A binder to this site on the acyl carrier protein of an Anaerolineae bacterium must recognize two kinds of surface at once. One is helical and mixes leucine and aromatic side chains with amides and a charged lysine. The other is a loop near the N-terminus, whose hydroxyls and backbone groups need hydrogen-bond partners to replace the water they lose on binding.

Target sequence: MHISVPTTPFSLNQIVLWLTKVIAKEQQVAFSQIDSEAPFAELGLDSMSAVTLSGDLGTALNIELPPTLFWDCPNIVALARYLSEAVGVRTLQPH

Starting nanobody: EVQLVESGGGLVQAGGSLRLSCVASGIDVEEDMLAWYRQPPGNERDWVATIYQTRKLYADSVKGRFTVSRDNAKNTLYLQMNSLEPEDTATYYCWDQDNDIWGQGTLVTVSS

A model of the two together, with the target as the first chain:
């Protein structure tokens, strides 16, 4: 799965929109059917997909993300908040 | 081979309006997450607006003044810019997020 991220800096709403599309494509459902506040389990995201997607997101964002990401963040909005903070921490990386 | 070509830039007086176009080839504009960015002289590229399906997002600095839209028959993305301010002076780029492809940009200059 190839994931293109918004260019930096990006707002919470940009991240929510982007994640909604990523999840919709992963689950092969229409974008309009995704409730960004619904639990990932209700969206049909299984354990293997969750671990794979956390790795893909980490690669795309050039940061380390825990394999438990989709359990630590119960829905798209929570995940977006987490990613927004994690990207902010990344800006402190050495040159 | 995806290609995006912006046009419609120019010199405009503060308070004026301008509509930018981004003609796409190699994609269908109705299928992709598309965005407008702008790069003020000597500064970094800033996000302006995003459109995907029926959803539109705007940067706070342009909300209420700018409208992103598309015409699927012409495979074209638009940015309607109203109530322009000198701070809106920049090169405007369209971006296809799904393919990570940028246009070459169109310059907008807003004089006071």
């Amino acid at each position: 799965m190839h994931i293109s991220v918004p260019t930096t800096p990006f707002s919470l709403n940009q991240i929510v929109l982007w994640l909604t599309k990523v999840i919709a494509k992963e689950q092969q459902v229409a974008f309009s059917q995704i409730d960004s506040e619904a639990p990932f389990a209700e969206l049909g995201l299984d354990s293997m997909s969750a671990v794979t997607l956390s790795g893909d997101l980490g690669t795309a964002l050039n940061i380390e993300l825990p394999p438990t990401l989709f359990w630590d963040c119960p829905n798209i909005v929570a995940l977006a908040r987490y990613l927004s903070e994690a990207v902010g921490v990344r800006t402190l990386q050495p040159h | 081979e995806v290609q995006l070509v912006e046009s419609g830039g120019g010199l405009v007086q503060a308070g004026g309006s301008l509509r930018l176009s981004c003609v796409a080839s190699g994609i269908d504009v109705e299928e992709d997450m598309l965005a407008w960015y702008r790069q003020p002289p000597g500064n970094e590229r800033d996000w302006v607006a995003t459109i995907y399906q029926t959803r539109k997002l705007y940067a706070d600095s342009v909300k209420g003044r700018f409208t992103v839209s598309r015409d699927n028959a012409k495979n074209t993305l638009y940015l309607q810019m109203n109530s322009l301010e000198p701070e809106d002076t920049a090169t405007y780029y369209c971006w296809d997020q799904d393919n990570d492809i940028w246009g070459q940009g169109t310059l907008v200059t807003v004089s006071s």

Residues are numbered sequentially along each chain, not by an antibody scheme. All structures and binding effects described here are computed, not measured.

At the outset, the nanobody's CDR2 lies against target Asn13, Gln14, Leu17, Lys21 and Phe31, and Met33 of CDR1 adjoins it. CDR3 and several framework residues meet the target loop from Ser4 to Thr7. Each mutant is made from the best design so far, called the template, and is compared with it.

## Tyr52Met

When introduced into this binder, Tyr52Met improves predicted binding to the target. In CDR2, the tyrosine rests against target Lys21 and Phe31. Methionine keeps both partners and also reaches Leu17, probably because a flexible nonpolar chain follows this surface more closely than a rigid ring does.

Elsewhere, the backbone of binder Glu31 gains a hydrogen bond to target Lys21. At target Ser4, binder Trp95 makes a new contact and Gln97 adds a backbone-to-backbone hydrogen bond. This mutant becomes the template.

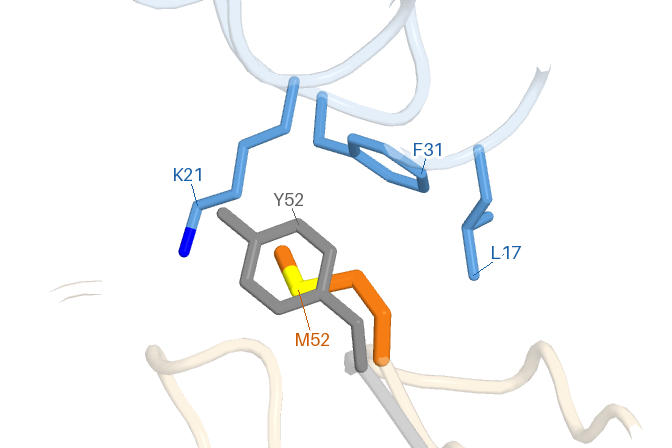
Tyr52Met, with the old side chain in gray, the new one in orange and target Leu17, Lys21 and Phe31 in blue. Dashes in these pictures mark polar contacts in a single prediction; the description keeps to bonds found in a majority of the models.

## Gln97Tyr

By the model's reckoning, the Gln97Tyr variant is a far weaker binder than the template. Gln97, in CDR3, touches target Ile3 and holds Ser4 through both side-chain and backbone hydrogen bonds. Tyrosine instead lies against target Phe10 and bonds to Gln14, and the nanobody shifts.

Binder Trp95 gains Phe10 and the Asp98 backbone picks up Ser4, but Tyr37 lets go of target Thr7 and Met33 of Lys21. The new contacts apparently cannot repay the loss of the original loop pairing.

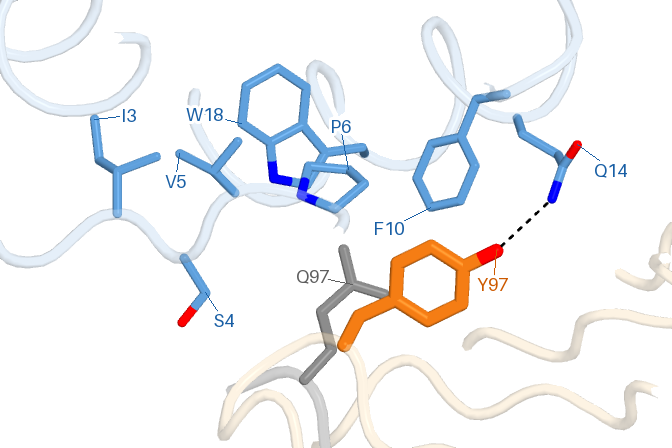
Gln97Tyr among target residues including Ile3, Ser4, Phe10 and Gln14.

## Met33Leu

With Met33Leu, predicted binding comes out weaker than for the template. This CDR1 methionine spans target Leu17, Trp18 and Lys21, whereas leucine touches only Trp18. Both are hydrophobic, so the difference probably lies in the reach of the unbranched chain. Binder Tyr37 and Gln97 make new contacts with the target loop, but the hold on target Ser4 loosens.

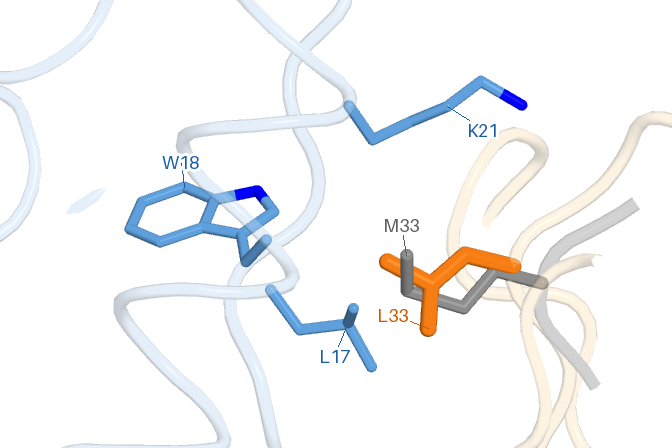
Met33Leu beside target Leu17, Trp18 and Lys21.

## Gln53Tyr

Gln53Tyr is predicted to impair binding to the target severely. The glutamine, in CDR2, leans on target Phe31. A tyrosine might in principle pair with that ring, but the mutant yields no reliable bound arrangement. Excess bulk is a possible cause, though no dependable contacts are available to confirm it.

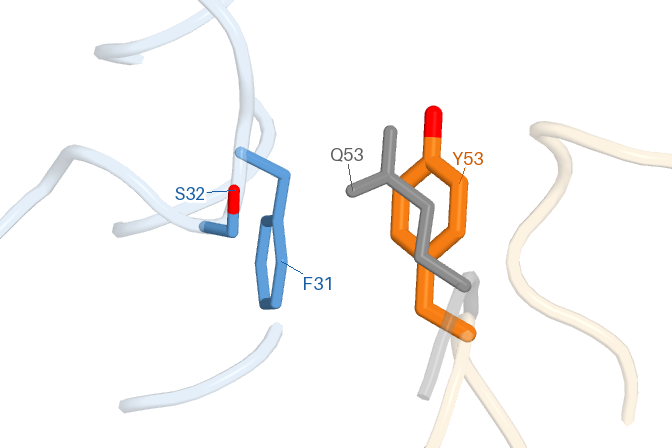
Gln53Tyr near target Phe31 and Ser32.

## Val29Ile

The model rates the Val29Ile variant a stronger binder than the template. Neither residue at this CDR1 position makes lasting contact with the target. The only contact gained lies elsewhere, a hydrogen bond from framework Tyr37 to the backbone of target Thr7. The extra methylene may adjust how CDR1 settles on the nanobody, but the contacts do not establish a mechanism. The change is kept, and the template now carries Val29Ile/Tyr52Met.

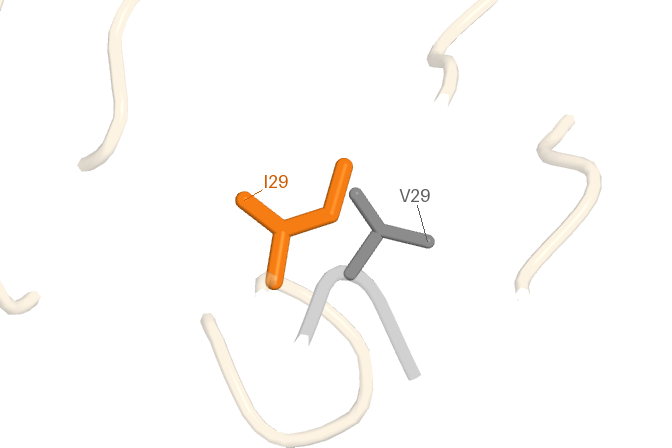
Val29Ile, with no target residue near enough to be drawn.

## Met52Trp

With Met52Trp, computed binding is weaker than for the template. Tryptophan retains the methionine's partners, target Leu17, Lys21 and Phe31, and adds Thr20, so touching more residues does not guarantee a better fit. Both tyrosine and tryptophan fare worse than methionine here, which suggests that the patch prefers a pliable chain to a flat ring.

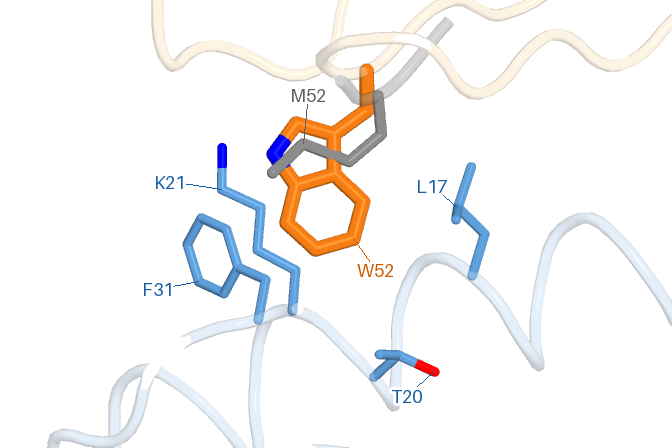
Met52Trp against target Leu17, Thr20, Lys21 and Phe31.

## Leu57Met

Introduced into this binder, Leu57Met greatly impairs predicted binding. Leu57 of CDR2 sits against target Asn13, Gln14 and Leu17 on the helix face. With methionine, the model cannot place the nanobody with confidence. Since the change preserves hydrophobicity and approximate size, the branched shape of leucine may be what matters.

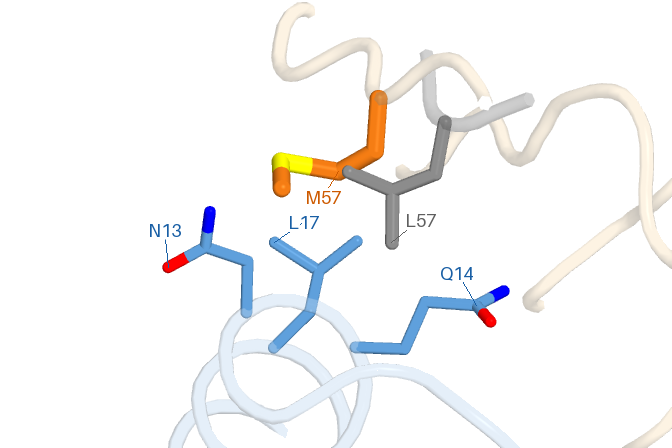
Leu57Met beside target Asn13, Gln14 and Leu17.

## Leu57Tyr

By the model's reckoning, Leu57Tyr also makes a much weaker binder than the template. Tyrosine could offer a hydroxyl to the amides of target Asn13 and Gln14, yet no trustworthy complex emerges. The results with a flexible chain and a large ring together suggest that this spot needs the compact fit of leucine.

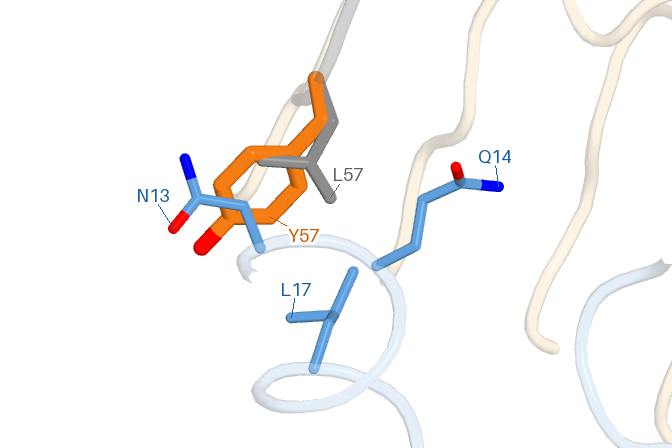
Leu57Tyr laid onto the template's pose, with target Asn13, Gln14 and Leu17.

## Asp100Glu

With Asp100Glu, predicted binding comes out far weaker than for the template. Asp100, in CDR3, only grazes target Ser4, while the longer glutamate lies against it and forms a hydrogen bond. Binder Gln97 and Trp102 also gain contacts with the target loop.

However, binder Met33 loses target Lys21, Met52 loses Leu17, and Tyr37 loses its hydrogen bond to the Thr7 side chain. A local gain seems to come at the expense of the wider fit.

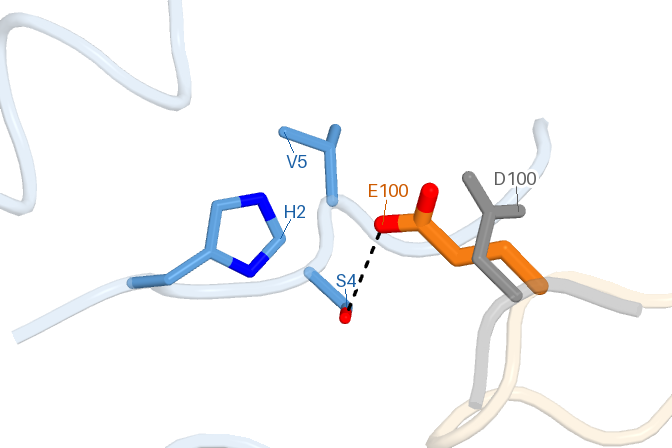
Asp100Glu near target His2, Ser4 and Val5.

## Glu31Asp

When introduced into this binder, Glu31Asp has essentially no effect on predicted binding. This CDR1 residue bonds to target Lys21 through its backbone, and aspartate does the same. Shortening the side chain while keeping its charge appears harmless, but with no advantage the template retains Glu31.

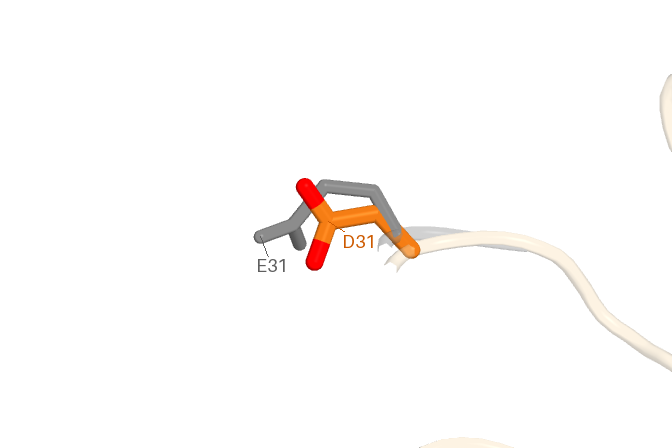
Glu31Asp, shown without target residues because none is close enough to be drawn.

## Asp100Gly

The Asp100Gly variant is modelled as a far weaker binder than the template. Glycine gives up the marginal contact with target Ser4. More tellingly, binder Tyr37 loses its hydrogen bonds to target Thr7, and Met33 again parts from Lys21. Lengthening and removing the side chain both disturb distant contacts, so Asp100 may help set the shape of CDR3.

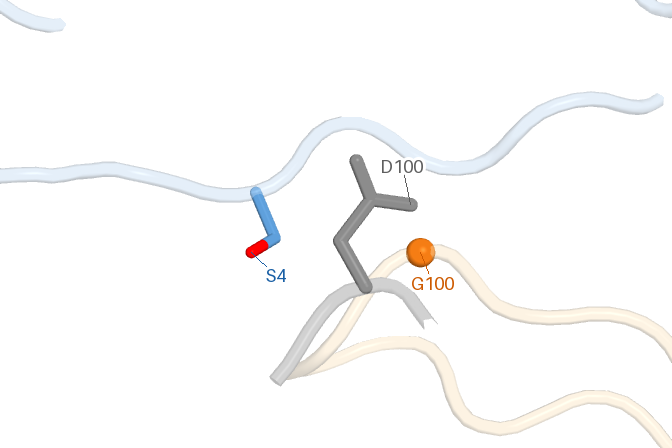
Asp100Gly beside target Ser4.

## Arg55Tyr

With Arg55Tyr, binding is expected to be weaker than for the template. Arginine and tyrosine at this CDR2 position both contact target Leu17 and Phe31, so the contacts do not explain the decline. Arginine's long aliphatic stem and cationic tip may suit a leucine and an aromatic ring better than a phenol does.

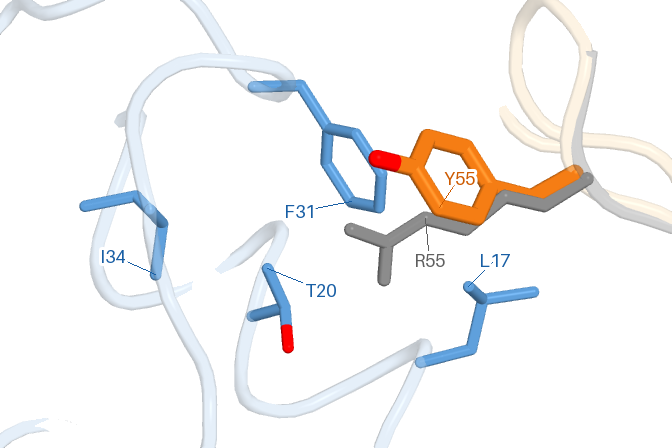
Arg55Tyr with target Leu17, Thr20, Phe31 and Ile34.

## Glu31Gln

In this binder, Glu31Gln impairs predicted binding to the target. The backbone hydrogen bond to target Lys21 survives, and the side chain keeps nearly the same size but loses its charge. Because aspartate is tolerated and glutamine is less so, negative charge probably helps here, perhaps by attracting Lys21 from a distance.

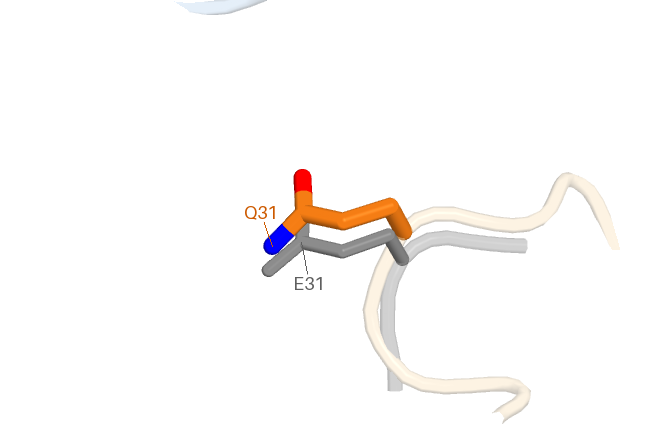
Glu31Gln, with no target residue within drawing range.

## Asp98Thr

By the model's reckoning, the Asp98Thr variant binds far more weakly than the template. Asp98 of CDR3 touches target Ile3 and forms a salt bridge with Lys21, thereby engaging both loop and helix. Neutral threonine cannot form that ion pair, and the mutant finds no convincing position on the target. Loss of the charge is a likely cause, although threonine's branched shape could contribute.

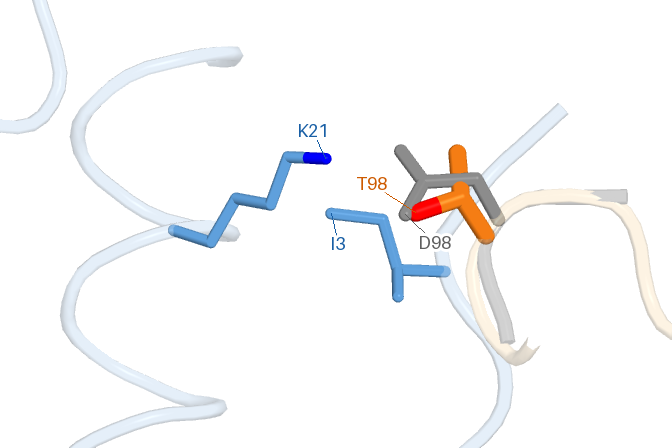
Asp98Thr laid onto the template's pose, with target Ile3 and Lys21.

## Gln97Lys

With Gln97Lys, computed binding comes out far below that of the template, and no dependable complex forms. Glutamine's neutral amide can donate and accept hydrogen bonds, and here it pairs with the backbone of target Ser4. Lysine's side chain can only donate, and brings a positive charge. As with tyrosine, the inference is that the loop needs an amide of this length and geometry.

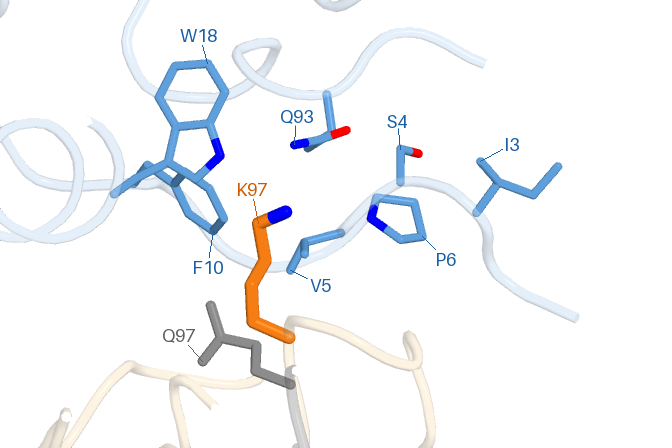
Gln97Lys among target residues including Ile3, Ser4, Val5 and Pro6.

## Thr50Asp

When introduced into this binder, Thr50Asp sharply impairs predicted binding. Thr50 of CDR2 just brushes target Leu17, and aspartate lightly touches both Leu17 and Gln14. Binder Gln97 gains target Pro6 but loses its backbone-to-backbone bond with Ser4, while Trp95 loses Ser4 and Met33 loses Lys21. A carboxylate beside leucine may be unfavorable, and the threonine itself may be supporting its neighbors.

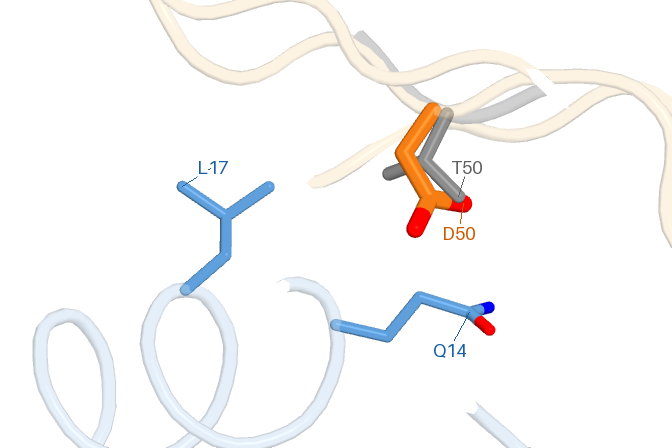
Thr50Asp near target Gln14 and Leu17.

## Thr50Ala

The model finds the Thr50Ala variant a far weaker binder than the template and gives it no reliable placement. Alanine adds neither charge nor bulk, so an unwelcome charge cannot be the whole story at this position. Both replacements remove the β-branch and hydroxyl of threonine, which plausibly brace the binding face despite scant contact with target Leu17.

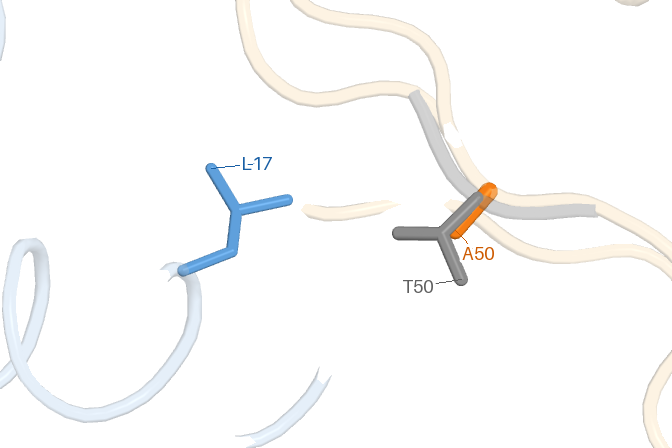
Thr50Ala laid onto the template's pose, with target Leu17.

## The resulting design

The best design overall is Val29Ile/Tyr52Met. It is predicted to bind far better than the starting nanobody, although its modelled interface is only moderately certain.

Final sequence: EVQLVESGGGLVQAGGSLRLSCVASGIDIEEDMLAWYRQPPGNERDWVATIMQTRKLYADSVKGRFTVSRDNAKNTLYLQMNSLEPEDTATYYCWDQDNDIWGQGTLVTVSS

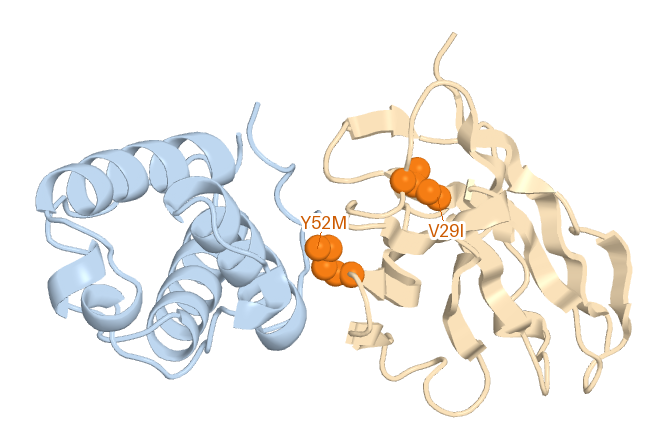
The final complex, with the target in pale blue, the nanobody in pale orange and the changed side chains, Ile29 and Met52, as orange spheres.

## What the target asks of a binder

On the helical patch formed by target Leu17, Trp18, Lys21 and Phe31, the predictions favor flexible methionines at binder positions 33 and 52, flanked by Gln53, Arg55 and a branched Leu57. For target Lys21, they favor Asp98 as a salt-bridge partner and an acidic residue at binder position 31.

At the target loop, they favor the amide of binder Gln97 on Ser4 and preservation of the Tyr37 hydrogen bonds to Thr7. Binder Tyr37, Trp47 and Trp95 all contribute contacts, but their alternatives are untested. Ile29, Thr50 and Asp100 are also preferred in the binder, although they make little or no contact with the target.

The predictions argue against aromatic replacements at binder positions 52, 53, 55, 57 and 97, against neutralizing the acids near target Lys21, and against gaining a local contact at the cost of the joint hold on helix and loop.